# Antibody replacements against a MarR family transcriptional regulator

The target is a MarR family transcriptional regulator from Gemmatimonadota: MDQIRLREQRFDERAYLFVLSALEHSQTKLTERRHITGPELAHACRDLALQRFGVMAKVVLDHWGIRSTLDIGDIVFTLVDLGLLISQPQDSRDDFYGVFDFADAFDREYPWSTTHV

The starting antibody Fv, with its heavy (HC) and light (LC) chains each numbered sequentially: VH: EVQLVQSGAEVKKPGASVKVSCKASGYTFTRDNLHWVRQAPGQGLEWIGGIVPIFSITKYRQKFQGRVTMTADTSTSTVYMELSSLRSEDTAVYYCARLKTTKRDGRYNFYLDVWGQGTLVTVSS VL: DVQVTQSPSSLSASVGDRVTITCRSSQSLLSLFGNNHLSWYLHKPGKAPQLLIYEASTRASGVPDRFSGSGSGTDFTLTISSLQPEDFATYYCMQYRYSTLTFGQGTKVEIK

A model of the two together, with the target as the first chain:
């Protein structure tokens, strides 16, 4: 974790452990282990967060500094840079851009207010 | 069998604090989240907040922010709710409840499936 | 804050009656995934609350089929088709869409 802090300071240590858990979670859904794409890992993070934290999912991820799918990408490539994950040549940080909106995925905290009256 | 067992009734004076415990058994304590709900006499159910026990990450209803603190002790599988600066309107039965998450057809639902027996807190002058 | 309002506050009914309770939310409870984040609970004095309905219309396991839920968006209904002696209780709707849990004020169903 000290090497991670030298490279990246936006995320709680548990954010990195969570992303690693989500990668393993995605493998348990497969008949055989394979490379998981950026979008697949982003969706695995959504699924694991909802499964573990329910209505608390967004506040937990926010507490760890994860507010977008691009943040997941930044965590992944920090782990790749440190040799804790292996990437494929076609993998890019940009694969994580806009995979889903967090408010949509975890239900919005503040309401849409157009027709109350 | 899944059970939530709460501490006993409390009588407090205005301005004091109360700490209610909720001991979980029959499931993996660190896997599920616990929430607190109260019912004042003649009133409905009111959500107070919730805790993710493994990380002690909390969310409180805005009305209780600054007066409520929830903590977890994973070694004893126990959650605590402490409410400070008590007022007479805080007289209520306080419940802990487990939040269950289900997935159907790619859609998630959340509901409180197991409840503690309730703890009466009376705030009297 | 999301407001959730039940109607009526109380009602009197006899065994065998059809009972209808409504729940109105100040904000839509229809998620962007297409499900309504509303549930119904039953609460008897001296007992913990009990889940009846989730996703607006899905009965929880073990709940008799005389209980049904309907509605979408902001307006929801719990119907008890033929009231039984064990159904005299207070009923609550609860929203769970906005990363919060909000109960309605409750509807007390009493013996006539």
């Amino acid at each position: 974790m000290d090497q991670i802090r030298l490279r990246e300071q936006r995320f709680d240590e548990r954010a990195y452990l969570f992303v690693l858990s989500a990668l393993e979670h995605s493998q348990t859904k497969l008949t055989e282990r394979r490379h998981i794409t950026g979008p697949e890992l982003a969706h695995a993070c959504r699924d694991l967060a909802l499964q573990r934290f329910g209505v608390m999912a967004k506040v937990v991820l926010d507490h760890w500094g994860i507010r977008s799918t691009l943040d997941i990408g930044d965590i992944v490539f920090t782990l790749v840079d440190l040799g804790l994950l292996i990437s494929q040549p076609q993998d890019s940080r940009d694969d994580f851009y806009g995979v889903f909106d967090f408010a949509d995925a975890f239900d919005r905290e503040y309401p849409w207010s157009t027709t109350h009256v | 069998e899944v059970q939530l067992v709460q501490s006993g009734a409390e009588v407090k004076k205005p301005g004091a604090s109360v700490k209610v415990s909720c001991k979980a058994s029959g499931y993996t304590f660190t896997r599920d989240n616990l929430h607190w709900v109260r019912q004042a006499p003649g009133q409905g159910l009111e959500w107070i907040g919730g805790i993710v026990p493994i990380f002690s990450i909390t969310k409180y209803r805005q009305k209780f922010q600054g007066r409520v603190t929830m903590t977890a002790d994973t070694s004893t599988s126990t959650v605590y709710m402490e409410l400070s600066s008590l007022r007479s309107e805080d007289t209520a039965v306080y419940y802990c409840a487990r939040l269950k998450t289900t997935k159907r057809d790619g859609r998630y639902n959340f509901y409180l499936d197991v409840w503690g027996q309730g703890t009466l807190v009376t705030v009297s002058s | 804050d999301v407001q959730v309002t039940q109607s009526p506050s109380s009602l009197s009914a006899s065994v065998g009656d059809r009972v209808t309770i409504t729940c109105r939310s100040s904000q839509s409870l229809l998620s962007l995934f297409g499900n309504n984040h509303l549930s119904w609970y039953l609460h008897k004095p001296g007992k913990a609350p009990q889940l009846l309905i989730y996703e607006a219309s899905t009965r929880a396991s073990g709940v008799p089929d005389r209980f049904s839920g309907s509605g979408s968006g902001t307006d929801f209904t719990l119907t008890i088709s033929s009231l039984q002696p064990e159904d005299f209780a207070t009923y609550y709707c609860m929203q769970y869409r906005y990363s919060t849990l909000t109960f309605g004020q409750g509807t007390k169903v009493e013996i006539k």

None of these antibodies has been made or assayed, so every structure and binding effect is a prediction.

1. The first mutant changes HC asparagine 33 to tyrosine, HC phenylalanine 55 to methionine and LC leucine 32 to methionine. Predicted affinity falls. In the starting design, HC Asn33 hydrogen-bonds to the backbone of target Phe53, HC Phe55 nestles against target Arg14, Phe53 and Trp64, and LC Leu32 rests on target Asp104 and Trp112. The mutant cannot be placed reliably on the target, so its contacts offer no explanation. The starting design remains the running best.

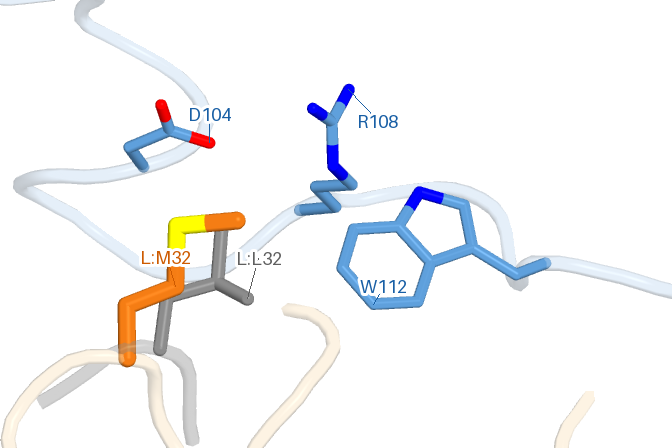
LC leucine 32 to methionine, overlaid on the earlier pose, with the old side chain gray, the new one orange and target Asp104, Arg108 and Trp112 blue. The close-ups each come from a single predicted structure, whose polar contacts are dashed; the discussion ignores those that don't recur across predictions.

2. Changing LC serine 99 to aspartate leaves predicted affinity about level. The serine's hydrogen bond to the backbone of target Asp107 gives way to a close approach between two negative charges. The pose also shifts, bringing HC Val52 against target Val60, which may offset the repulsion. The replacement is not kept.

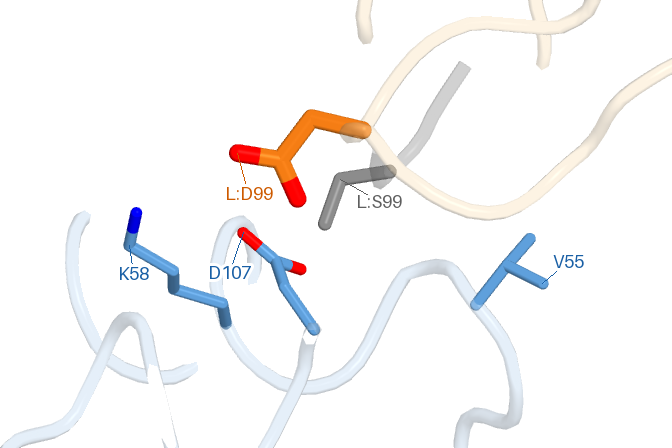
LC serine 99 to aspartate near target Val55, Lys58 and Asp107, with the old binder overlaid on the new pose.

3. With HC asparagine 33 to phenylalanine alone, the modelled interface deteriorates. No dependable pose emerges, but a phenylalanine side chain cannot make asparagine's hydrogen bond to the backbone of target Phe53. Together with the first mutant, this suggests that the site suits a small polar group better than a ring. HC Asn33 stays.

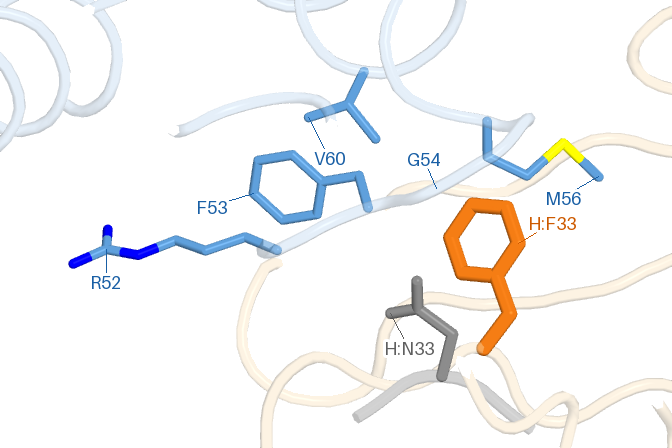
HC asparagine 33 to phenylalanine, beside target Phe53, Gly54 and Met56.

4. This mutant changes LC tyrosine 98 to histidine, and predicted affinity rises. The tyrosine only grazes target Arg108, Glu109 and Tyr110, and the histidine just reaches target Ala103. The benefit may come from a shift in pose, which settles HC Asn33, Val52 and Thr101 against target Met56, Val60 and Gly54, respectively. The mutant becomes the running best.

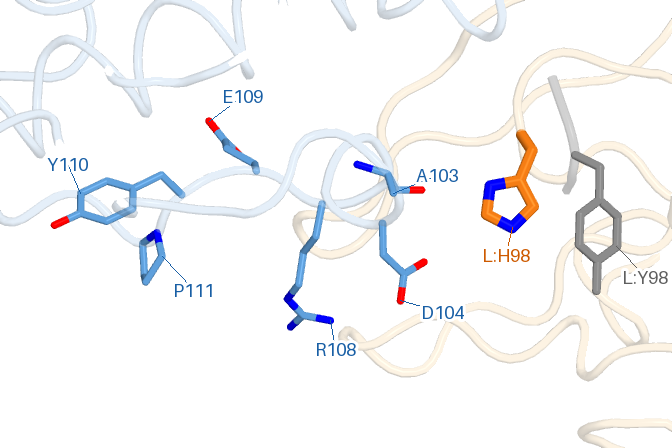
LC tyrosine 98 to histidine, with target Ala103, Arg108, Glu109 and Tyr110.

5. HC leucine 99 to glycine comes with LC serine 31 to aspartate. Predicted affinity hardly moves. Glycine gives up leucine's contact with target Val55, while LC residue 31 trades a hydrogen bond with target Asp107 for a backbone-to-backbone one with target Tyr110. In the shifted pose, HC Tyr108 gains a hydrogen bond to target Asp47, but HC Lys103 and Gly106 lose their links to target Glu109. Gains and losses plausibly cancel, and neither replacement is retained.

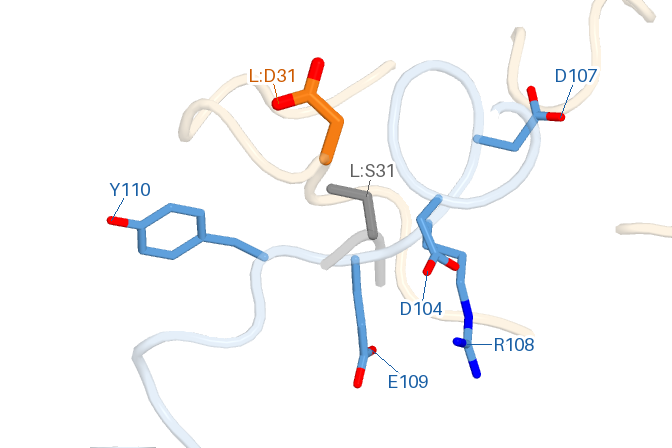
LC serine 31 to aspartate, near target Asp107, Glu109 and Tyr110.

6. Next are HC leucine 99 to glutamate and LC leucine 32 to isoleucine. The modelled interface improves greatly. Glutamate keeps the contact with target Val55 and adds a hydrogen bond to its backbone: its carbon stem can lie against the valine while its carboxylate accepts the bond. LC Ile32 meets target Asp104 as leucine did, and LC Tyr96 now also leans on target Val55. The new bond is a likely contributor, although the pairing prevents assigning credit. Both replacements enter the running best.

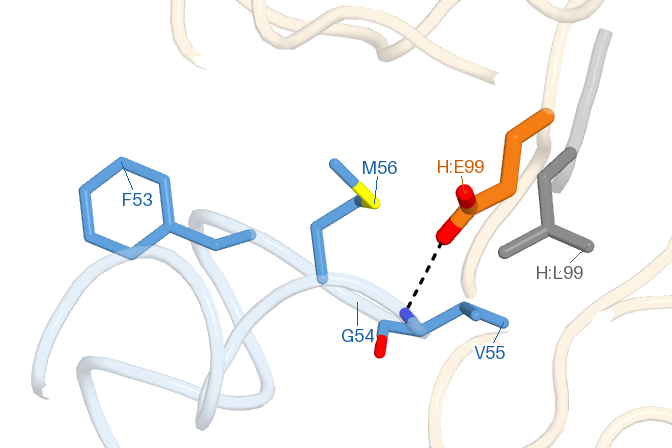
HC leucine 99 to glutamate, beside target Phe53, Gly54, Val55 and Met56.

7. The replacements are HC asparagine 33 to aspartate, LC phenylalanine 33 to methionine and LC serine 99 to tyrosine. Predicted affinity falls sharply. Aspartate lacks asparagine's donor group and loses the bond to the backbone of target Phe53. Methionine leaves target Arg46 and Ala105 for Glu109. LC Ser99 bonds to the backbone of target Val55 in the running best, whereas tyrosine reaches target Lys58 and Asp107, hydrogen-bonding to the latter. The pose shifts, and LC Ile32 and Tyr96 lose contacts too. The lost backbone bonds may matter, but no single cause is isolated. All three replacements are dropped.

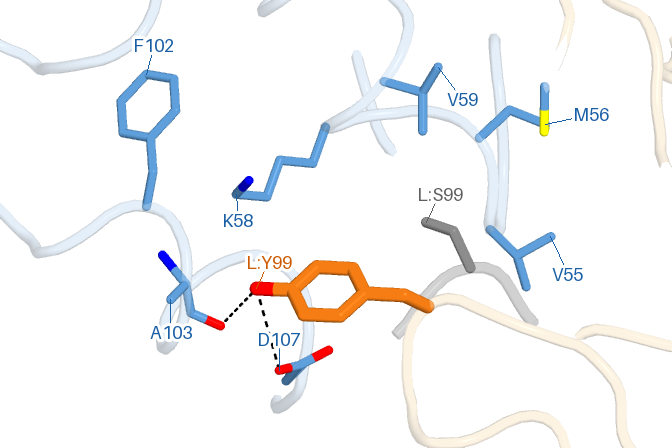
LC serine 99 to tyrosine, with target Val55, Lys58 and Asp107.

8. When HC glutamate 99 to methionine is paired with LC phenylalanine 33 to isoleucine, the modelled interface deteriorates. Methionine still lies against target Val55 but makes no backbone hydrogen bond, consistent with nonpolar contact being only part of glutamate's contribution. Isoleucine exchanges target Arg46 and Ala105 for Asp107 and Arg108, which could also be costly. The running best stands.

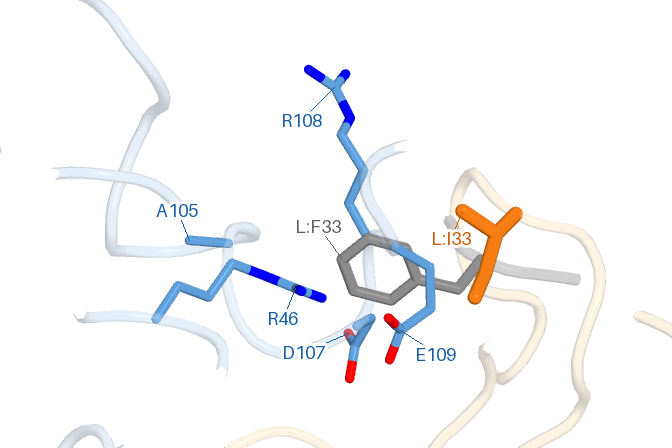
LC phenylalanine 33 to isoleucine, among target Arg46, Ala105, Asp107 and Arg108.

9. This mutant carries LC serine 28 to asparagine and LC tyrosine 96 to asparagine. Predicted affinity falls. Neither residue at LC position 28 engages the target consistently. At LC position 96, the shorter asparagine only brushes target Val55 where the ring sat against it, and LC Ser99 loses its bond to that valine's backbone. A looser hold around the valine is the likelier explanation, and the mutant is set aside.

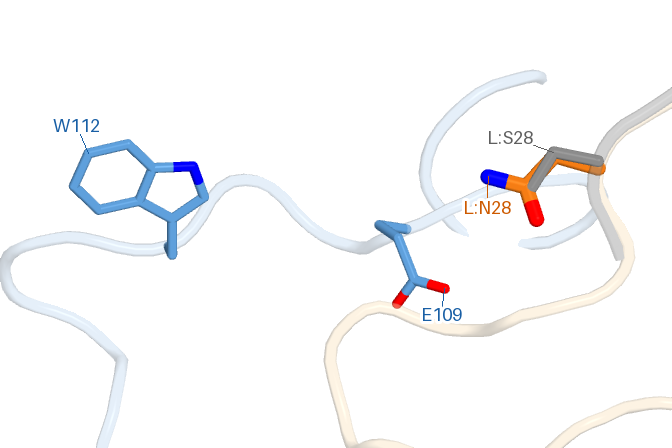
LC serine 28 to asparagine, with target Glu109 and Trp112.

10. With HC glutamate 99 to isoleucine and HC lysine 103 to glutamate, predicted affinity falls steeply. Isoleucine, like methionine, touches target Val55 without bonding to its backbone. Reversing the charge at HC position 103 relieves an unfavorable approach to target Lys29, but sacrifices a salt bridge with target Asp47 and leaves no lasting contact. Either polar loss could contribute, and neither replacement is kept.

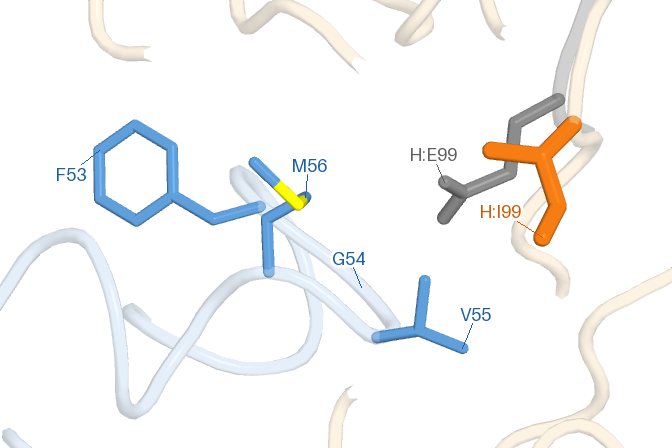
HC glutamate 99 to isoleucine, beside target Gly54, Val55 and Met56.

11. HC tyrosine 108 to phenylalanine, LC leucine 30 to isoleucine and LC threonine 100 to proline arrive together. Predicted affinity rises substantially. Without the hydroxyl, HC Phe108 still lies along target Asp47, Leu50 and Gln51, though the hydrogen bonds to Asp47 disappear. LC residue 30 makes no stable contact either way, and LC Pro100 just skims target Tyr110. As the pose shifts, LC Val2 and Gln27 close around that tyrosine, with Gln27 hydrogen-bonding to it, while light-chain contacts from Tyr96 and Ser99 to target Val55 lapse. Proline may stiffen its loop in a helpful shape, but the three effects cannot be separated. This mutant becomes the running best.

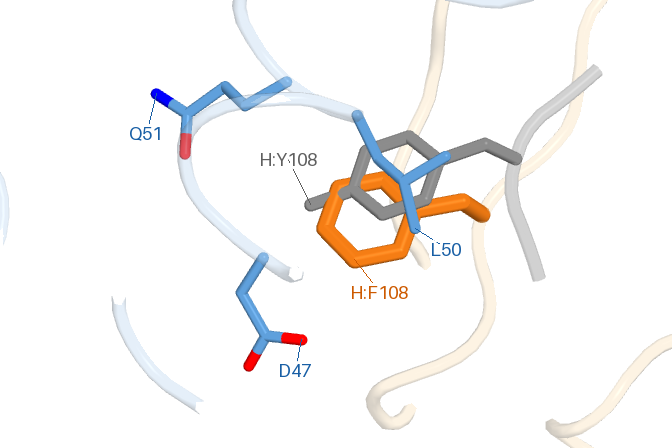
HC tyrosine 108 to phenylalanine, against target Asp47, Leu50 and Gln51.

12. The next pair is HC histidine 35 to leucine and LC arginine 97 to tyrosine. The modelled interface deteriorates severely. HC His35 makes only glancing contact with target Val55 and Met56, but LC Arg97 hydrogen-bonds to the backbones of target Ala103, Asp104 and Phe106. Tyrosine cannot match arginine's spread of donors, a plausible cause that remains uncertain because the mutant has no trustworthy pose. Both replacements are discarded.

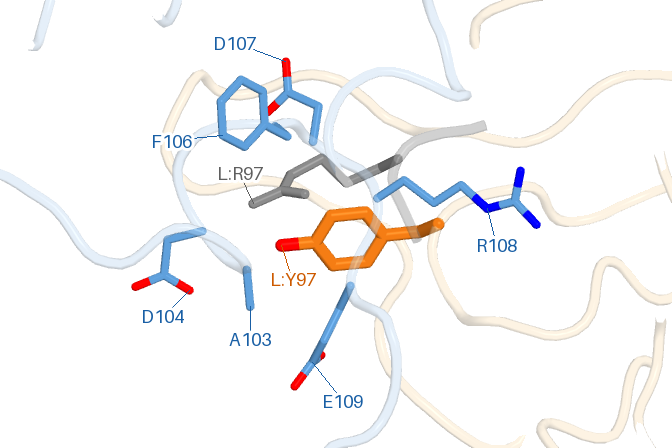
LC arginine 97 to tyrosine, near target Ala103, Asp104 and Phe106.

13. For HC lysine 103 to tyrosine alone, predicted affinity is essentially unchanged. In the running best, the lysine sits near the positive charge of target Lys29 and no longer bridges to target Asp47. Tyrosine removes the repulsion but finds no regular partner, suggesting that this position matters little in the current pose. The lysine stays.

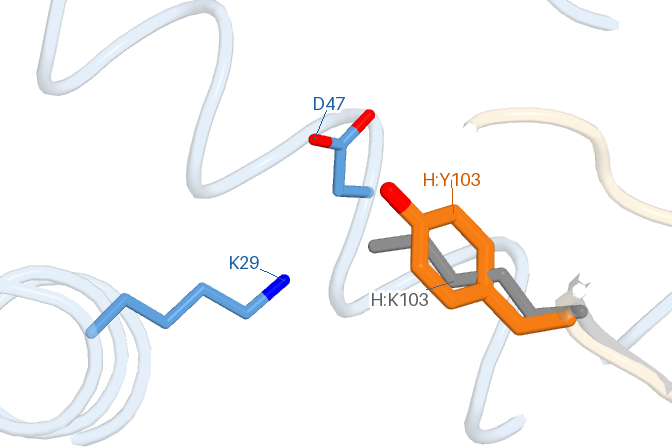
HC lysine 103 to tyrosine, with target Lys29 and Asp47.

14. This mutant combines HC isoleucine 51 to glutamine, HC isoleucine 57 to methionine and LC phenylalanine 33 to leucine. Predicted affinity falls a long way. HC residue 51 remains at the fringe of target Met56. HC Met57 keeps target Val60 and His63 but swaps Val59 for Trp64. LC Leu33 scarcely reaches target Arg46, whereas the ring covered both Arg46 and Leu50. LC Gln27 and Ser99 also lose hydrogen bonds to target Tyr110 and Glu109, respectively. A weaker light-chain hold may explain the result, though any of the replacements could contribute, and none is carried forward.

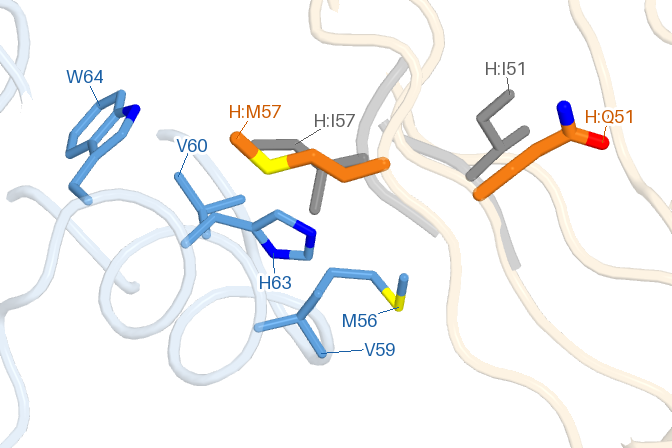
HC isoleucine 57 to methionine and HC isoleucine 51 to glutamine, with target Met56, Val59, Val60, His63 and Trp64.

15. Changing HC glycine 50 to phenylalanine makes the modelled interface deteriorate drastically. The glycine lies just within reach of target Met56, so a large ring may crowd that residue or neighboring antibody side chains. The mutant yields no reliable pose to confirm this, and it is not kept.

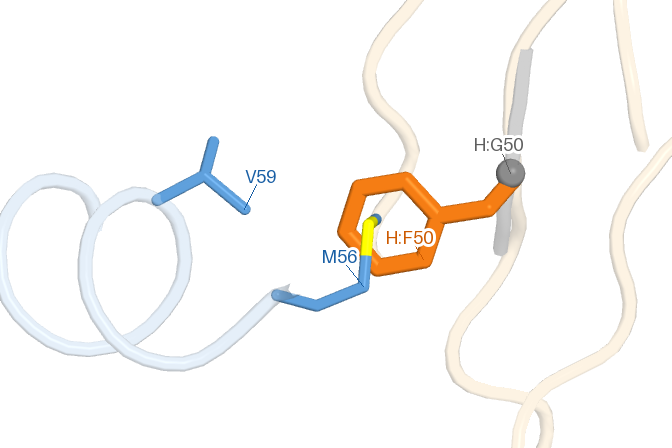
HC glycine 50 to phenylalanine, overlaid on the earlier pose beside target Met56 and Val59.

The best design overall is mutant 11, with predicted affinity far above the start. It carries HC Glu99 and Phe108, and LC Ile30, Ile32, His98 and Pro100.

Its sequence: VH: EVQLVQSGAEVKKPGASVKVSCKASGYTFTRDNLHWVRQAPGQGLEWIGGIVPIFSITKYRQKFQGRVTMTADTSTSTVYMELSSLRSEDTAVYYCAREKTTKRDGRFNFYLDVWGQGTLVTVSS VL: DVQVTQSPSSLSASVGDRVTITCRSSQSLISIFGNNHLSWYLHKPGKAPQLLIYEASTRASGVPDRFSGSGSGTDFTLTISSLQPEDFATYYCMQYRHSPLTFGQGTKVEIK

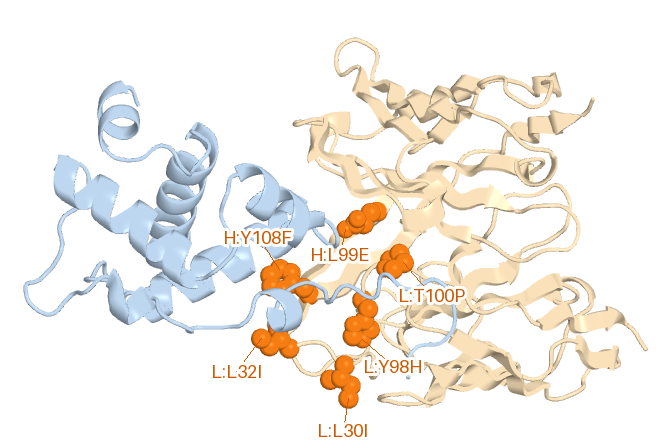
The final complex, with the target pale blue, the binder pale orange and side chains that differ from the start as orange spheres.

Against this target, the predictions favor polar side chains that bond to its backbone: a small amide at HC 33 for target Phe53, glutamate at HC 99 for target Val55, and arginine at LC 97 for target Ala103, Asp104 and Phe106. Around these they favor nonpolar cover. HC Val52, Phe55, Ile57 and Phe110 span the target surface from Phe53 to Trp64, while rings at HC 108 and LC 33 meet target Leu50 and its neighbors. LC Val2, Gln27, His98 and Ser99 gather around target Tyr110, and HC Lys59 pairs with target Glu109.

The predictions disfavor aromatic rings at HC 33 and HC 50. Less certainly, because the evidence comes from combined replacements, they also disfavor nonpolar residues in place of HC Glu99, removing LC Arg97, and giving up the rings at LC 33 and LC 96.